# Designing a minibinder against a Pectinatus C40 family peptidase

The target is a C40 family peptidase from Pectinatus.

Target sequence: MQYDDLIGIPFKDGGRDKTGLDCWGLAKEIYYRKGIDLPEFNISAMATNRITDALTKNKPLWKKLNKPEEYALVVIKLVCGGWADHVGVCIDNNKFIHAYRRTGVVIDRLPKWQSHIAGFYVPGWLR

Starting binder sequence: NQLGVSDKEIDKLSLEELVKLLPKSFKIIDEYAKKNGINVSYGAAFIEAIDKPVEFLKQVAKLQ

Co-folded model of the target and the binder:
């Protein structure tokens, strides 16, 4: 299994290494293995006008897919009616890997999470 | 609400106006998450905000 070395790493808020990962940290690691450096998101950067400038220039940062595929980010709303607050990485059209607070890094099934999925995305800046 | 706009007002905003609310919306999420002991993937929130800014802003407005 391609990600066997990542399975069982505990969830750690802000975690970026094999002693602990959060959901974005896991996505960054998987993409790093592909040679793609996903950005860090922190509240200081998100609360500034830099985001507004980037978006008003109509540059696509992420491409939304109509179905899952290997490496696609699956964006998830853990609480129904809330905002997207969780992410995983698709392994195929049926499974994804994520660092989940309740389990650490596990492989999970997309149909089980279907009602929580906000969408599937890939980096748009490489296209 | 903390955004200062109703759902009806959000429905009438141009894309430029919607995007100008995003920095404020992320501050609101951060304060809510800190108050409630919630960990938030800002990457996931950002992806939703650019894909569906109207839906995202309405969800943030409900955190009141």
């Amino acid at each position: 299994m391609q990600y066997d070395d990542l399975i069982g790493i505990p969830f750690k808020d802000g975690g970026r290494d094999k002693t602990g990962l959060d959901c974005w940290g896991l996505a960054k690691e998987i993409y790093y293995r592909k040679g793609i450096d996903l950005p860090e998101f922190n509240i200081s950067a998100m609360a500034t006008n830099r985001i507004t400038d980037a978006l008003t220039k109509n540059k696509p940062l992420w491409k939304k897919l109509n179905k899952p595929e290997e490496y696609a980010l699956v964006v998830i709303k853990l609480v129904c009616g809330g905002w997207a607050d969780h992410v995983g990485v698709c392994i195929d059209n049926n499974k994804f890997i994520h660092a989940y607070r309740r389990t650490g890094v596990v492989i999970d099934r997309l149909p089980k999470w279907q009602s929580h999925i906000a969408g599937f995305y890939v980096p748009g800046w490489l296209r | 609400n903390q955004l200062g706009v109703s759902d009806k007002e959000i429905d009438k905003l141009s894309l430029e106006e919607l995007v100008k609310l995003l920095p404020k919306s992320f501050k609101i999420i951060d304060e809510y998450a800190k108050k409630n002991g919630i960990n938030v993937s800002y990457g996931a929130a950002f992806i939703e905000a650019i894909d569906k800014p109207v839906e995202f802003l309405k969800q943030v407005a409900k955190l009141q």

All structures and outcomes here are computed predictions, and none has been measured in an experiment.

1. The first design combines Y32R, D51F and L63F, and it scores below the starting binder. Y32, in the binder's second helix, rests against the target's W83, whereas arginine finds no steady partner. D51, in the third helix, forms a salt bridge with the target's K64 and a hydrogen bond with its Y121. Phenylalanine touches both, along with the target's W62 and K63, but can make neither polar bond. Near the binder's C terminus, F63 meets the target's W83 much as leucine does. The lost ring contact and the lost polar bonds are both plausible costs, though they cannot be separated here. The starting binder remains the best design so far.

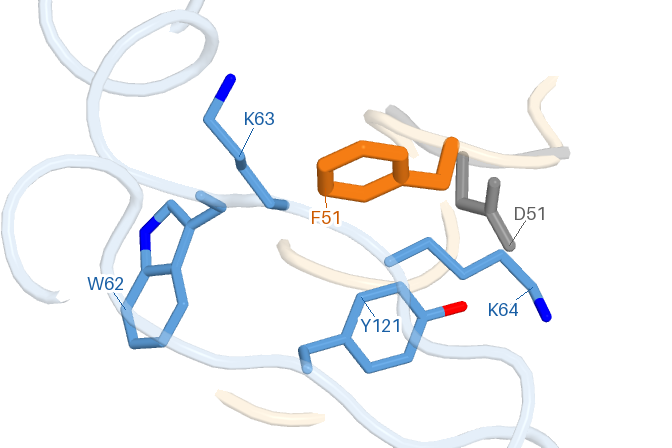
The binder's D51F substitution beside target residues W62, K63, K64 and Y121, with the old side chain in gray, the new one in orange and the target's residues in blue. Throughout, dashed lines are the polar contacts of just the one model drawn; the description keeps to bonds found in a majority of the models.

2. N39A, in the loop between the binder's second and third helices, leaves the score about where it was. Asparagine lies against the target's D13, while the smaller, nonpolar alanine touches the target's F11 instead. Trading one modest contact for another seems to matter little, which suggests that the amide is dispensable here. The substitution is not kept.

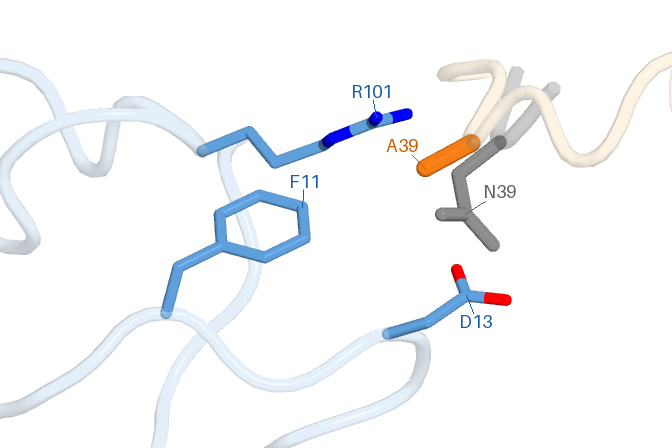
N39A on the binder, with the target's F11, D13 and R101.

3. With L63V alone, the design scores above the starting binder. Both leucine and valine touch the target's W83, whose broad indole ring is a natural partner for a hydrocarbon side chain. Elsewhere, the binder's V40 gains contact with the target's D85 and its Y42 with the target's I43, while its N39 and I50 lose contact with the target's D13 and L61, respectively. The shorter side chain may let the binder settle a little differently, but the contacts give no clear cause. L63V is carried forward, making this the best design so far.

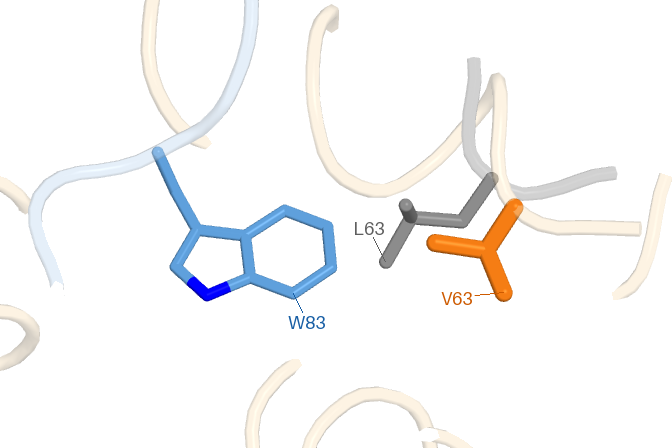
The binder's L63V substitution next to the target's W83.

4. Q59F, in the binder's fourth helix, is predicted to weaken binding greatly. Glutamine touches the target's G82, and phenylalanine spreads across G81, G82 and W83 of the same target loop. Glycines have no side chains, so much of this surface is backbone, and a large, rigid ring may crowd it. The binder's V40 also moves from the target's D85 to W83, hinting that the fit changes beyond the substituted site. Glutamine stays.

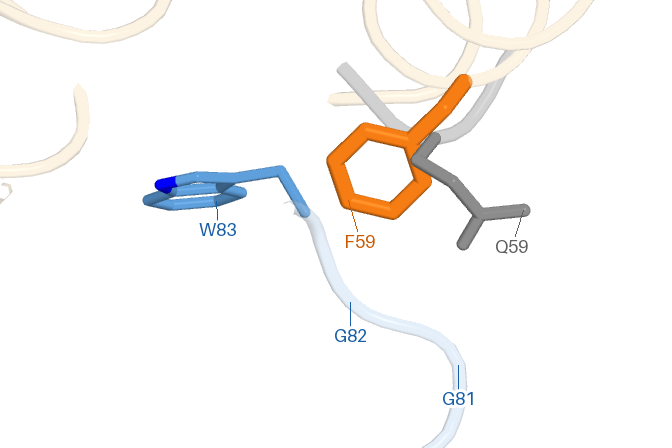
Q59F on the binder, alongside the target's G81, G82 and W83.

5. The design with V40I scores about level with the best design so far. This binder loop residue lies against the target's D85 as either valine or isoleucine, and the neighboring N39 picks up a contact with the target's D13. Both side chains are hydrophobic and branch close to the backbone. There appears to be room for the extra carbon but little reward for placing it beside an aspartate, and valine is retained.

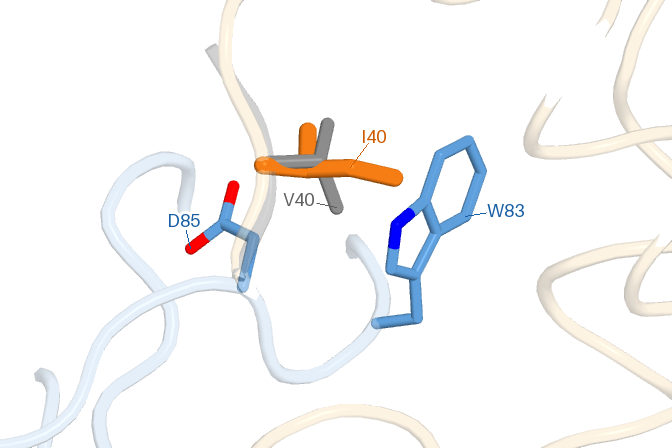
The binder's V40I substitution with target residues W83 and D85.

6. A45L, in the binder's third helix, is far inferior by the score. The backbone of A45 forms a hydrogen bond with the backbone of the target's A84. With leucine, that bond gives way to a contact with the target's W83, and the binder's F56 loses its own contact with that tryptophan. Backbone hydrogen bonds require two chains to approach closely, so the likely problem is that leucine takes up too much room. The design is set aside.

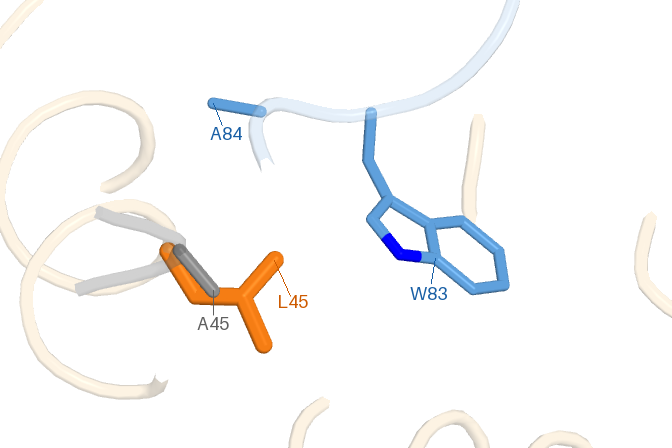
A45L on the binder, near the target's W83 and A84.

7. V19I, A33I and G43V together score below the best design so far. In the binder's second helix, I19 keeps valine's contacts with the target's T52 and L55 but loses the one with I51, and position 33 has no lasting target contact as either residue. In the third helix, G43 only grazes the target's W24 and F41, whereas valine presses against both. Meanwhile, the binder's I47 loses contact with that same W24. The valine may displace a useful neighbor, although no substitution here can be blamed individually. None is carried forward from this design.

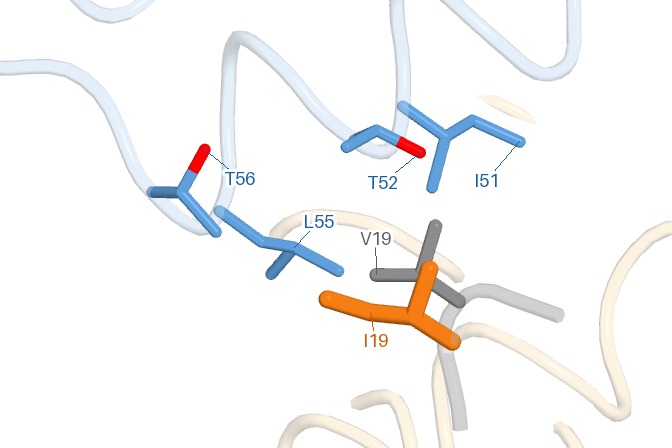
The binder's V19I substitution with the target's I51, T52, L55 and T56.

8. Q59S is predicted to strengthen binding. Serine keeps glutamine's contact with the target's G82 and adds one with W83, even though it is the shorter side chain. Phenylalanine also reaches the target's W83 in design 4 and fares much worse, so touching the tryptophan is not enough. A reading that fits all three residues is that a small side chain lets the binder's fourth helix sit comfortably against this glycine-rich target loop. The best design so far now carries Q59S and L63V.

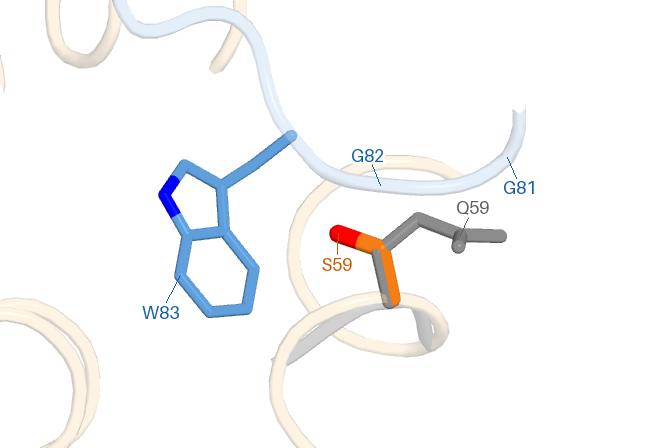
Q59S on the binder, beside the target's G81, G82 and W83.

9. A design combining E48V, I50V and V60M scores far below the best design so far. E48, in the binder's third helix, forms a salt bridge with the target's K77 and a hydrogen bond to the backbone of its A84. Valine still touches A84 but offers neither bond. Shortening the binder's I50 to valine exchanges contacts with the target's L55 and W62 for one with A54. In the fourth helix, M60 makes fuller contact with the target's W83 than valine does. Losing the glutamate's bonds and the isoleucine's reach could each be costly, but their shares are unknown. All three substitutions are dropped.

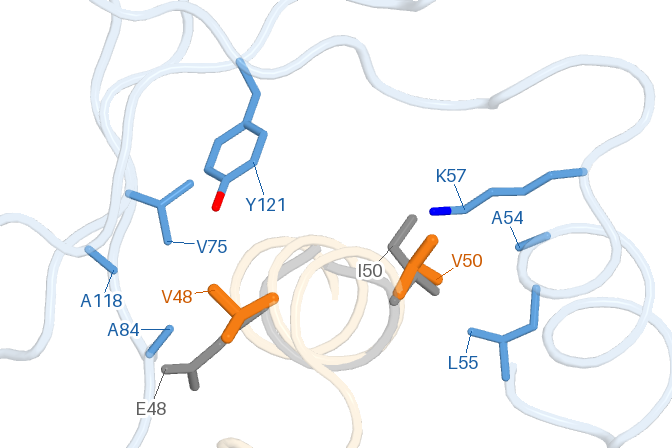
The binder's E48V and I50V substitutions among target residues A54, L55, K57, V75, A84, A118 and Y121.

10. A large drop in the score follows A45I. Like leucine in design 6, isoleucine touches the target's W83 while the backbone hydrogen bond to the target's A84 disappears. The binder's N39 and V40 again lose their respective contacts with the target's F11 and D85. Two differently shaped side chains thus give the same result, which strengthens the inference that this position has little room to spare. Alanine stays.

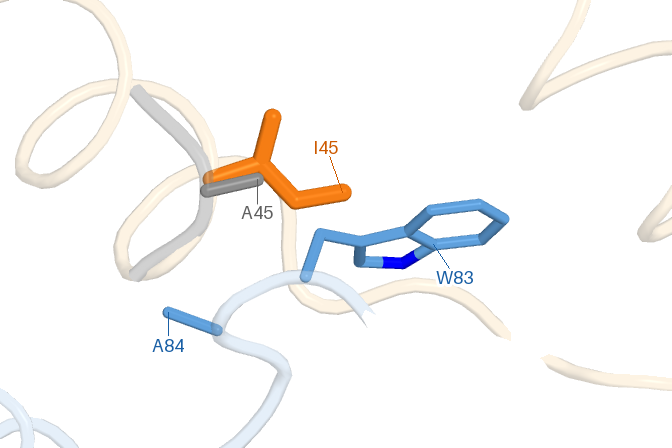
A45I on the binder, with the target's W83 and A84.

11. I50F is inferior by the score to the best design so far. From the binder's third helix, isoleucine meets the target's L55 and W62. Phenylalanine keeps both partners and extends to the target's P60 and L61. An aromatic ring seems a reasonable match for such a hydrophobic patch, and the contacts alone do not explain the decline. Its flat, bulky shape may simply fit less well, and the substitution is not kept.

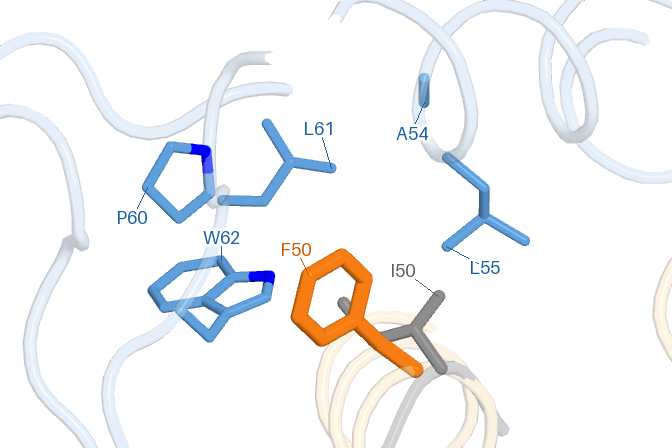
The binder's I50F substitution against the target's A54, L55, P60, L61 and W62.

12. The combination of V19I, N39A and A61S is superior by the score. The binder's I19 touches the target's T52 and L55, as valine does, and its P23 gains contact with T52. In the binder's loop, A39 gives up asparagine's hydrogen bond to the target's D13 but lies against both F11 and D13. Position 61, in the fourth helix, stays clear of steady target contact. N39A makes little difference alone in design 2, and V19I belongs to a lower-scoring combination in design 7, so the gain cannot be assigned to any one change. All three join Q59S and L63V in the best design so far.

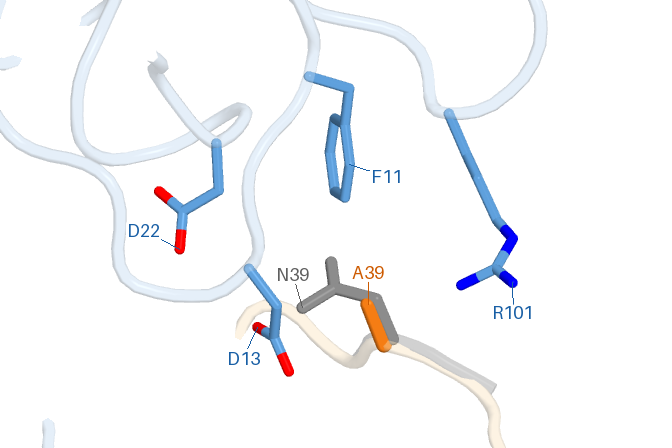
N39A on the binder, with the target's F11, D13, D22 and R101.

13. F26L, in the binder's second helix, is predicted to weaken binding. Phenylalanine lies against the target's M46, a favorable kind of pairing between an aromatic ring and a sulfur-bearing side chain. Leucine loses that contact and only brushes the target's I43 and A47. The binder's F46 also parts from the target's M46, and its P23 from the target's A47 and T52. The ring probably supports a wider hydrophobic cluster that leucine cannot maintain, and F26 is retained.

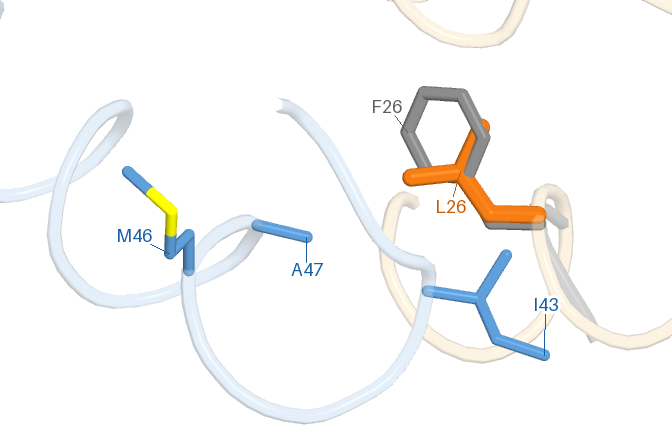
The binder's F26L substitution near the target's I43, M46 and A47.

14. With I50P, the design scores far below the best design so far. Proline keeps contact with the target's L55 and gains I51, but it no longer reaches the target's W62. The binder also shifts on the target, its P23 losing contact with the target's A47 and T52 and its F26 with the target's M46. Proline lacks the backbone NH that a helix uses for hydrogen bonding, so distortion of the third helix could explain such widespread effects. Isoleucine stays.

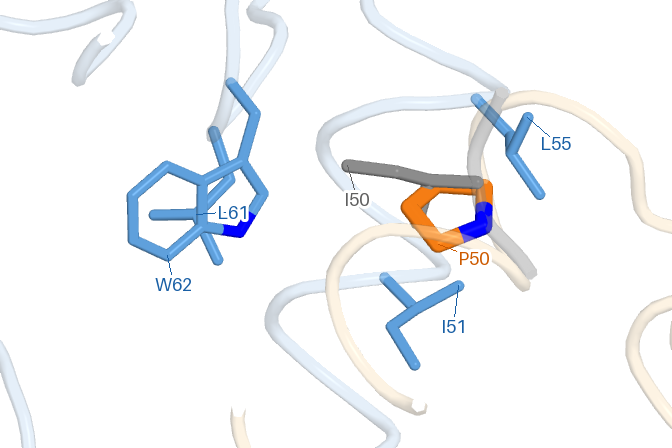
I50P on the binder, beside the target's I51, L55, L61 and W62.

15. Y32I, in the binder's second helix, is inferior by the score. Isoleucine still touches the target's W83, but it lacks the flat aromatic face that tyrosine can offer an indole ring. Farther away, the binder's P23 loses the target's T48 and T52 and its F46 loses the target's L55, while its L22 and F26 gain contact with the target's I51. Together with the arginine that loses the tryptophan in design 1, this suggests that an aromatic residue suits the position. Tyrosine is kept.

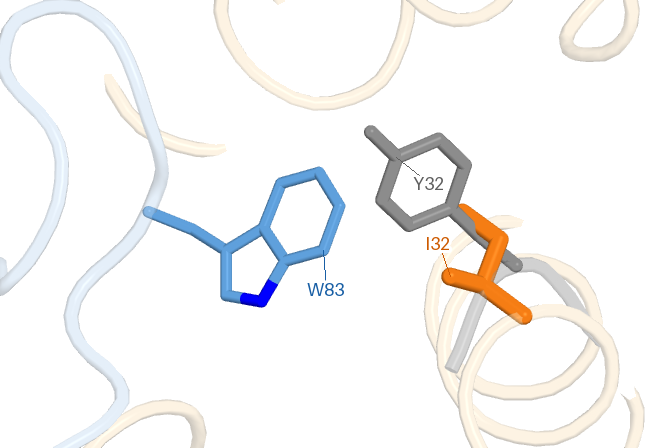
The binder's Y32I substitution next to the target's W83.

16. A44W is predicted to weaken binding by a wide margin. A44, in the binder's third helix, nestles against the target's A84, D85 and H86. Tryptophan touches these plus the target's W83 and V87, but the binder's A39, V40 and P23 lose contact with the target's F11, D85 and A47, respectively. The position lies between S41 and A45, the binder residues that bond to the target backbone to backbone. Such close quarters probably cannot hold a tryptophan without disturbing the surrounding fit, and the substitution is dropped.

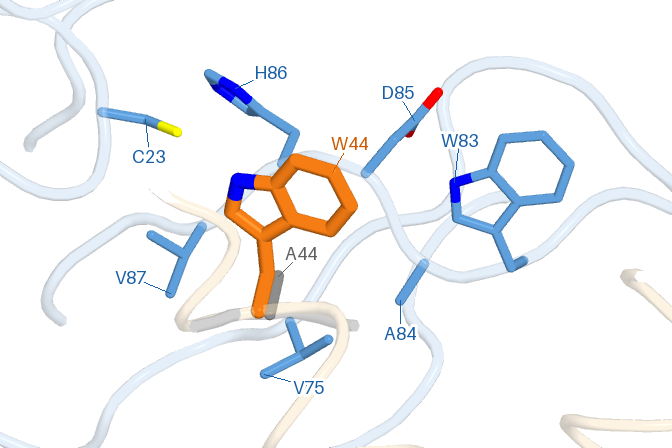
A44W on the binder, among the target's C23, V75, W83, A84, D85, H86 and V87.

The best design overall is design 12, which carries V19I, N39A, Q59S, A61S and L63V. It scores far above the starting binder, and its interface is predicted with confidence.

Final binder sequence: NQLGVSDKEIDKLSLEELIKLLPKSFKIIDEYAKKNGIAVSYGAAFIEAIDKPVEFLKSVSKVQ

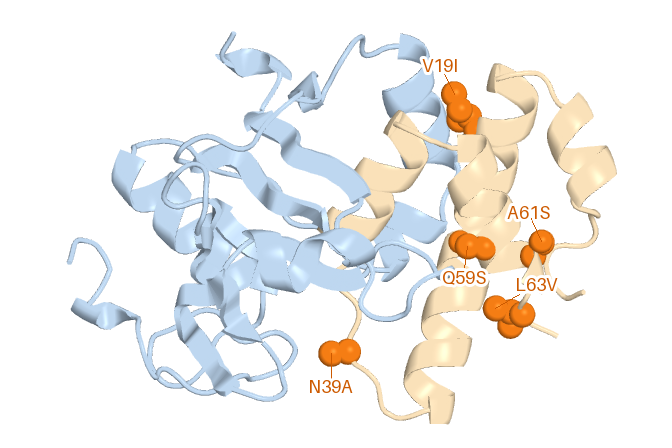
The whole final complex, with the target in pale blue, the binder in pale orange and the side chains that differ from the start as orange spheres.

The predictions favor a binder that approaches the target's A84 and D85 closely, with backbone hydrogen bonds from binder positions 45 and 41 and small alanines at 44 and 45. Hydrophobic side chains surround this center. The binder's F26 and F46 meet the target's M46, its I47 meets W24, W62, V75 and Y121, and its I50 meets L55 and W62. Around the target's W83, the preferred binder residues are aromatic Y32, small S59 and compact V63, accompanied by I29, F56 and V60.

The best-scoring design also keeps acidic residues opposite the target's lysines, with the binder's E48 and E55 facing K77 and its D51 facing K64, although these pairs are never tested individually. Binder positions 39 and 40 appear more tolerant. The predictions argue against bulky side chains at binder positions 44, 45 and 59, against proline or phenylalanine at 50, and against giving up the rings at 26 and 32. On this target, a side chain that touches more residues often scores lower, and a close fit appears to matter more than added size.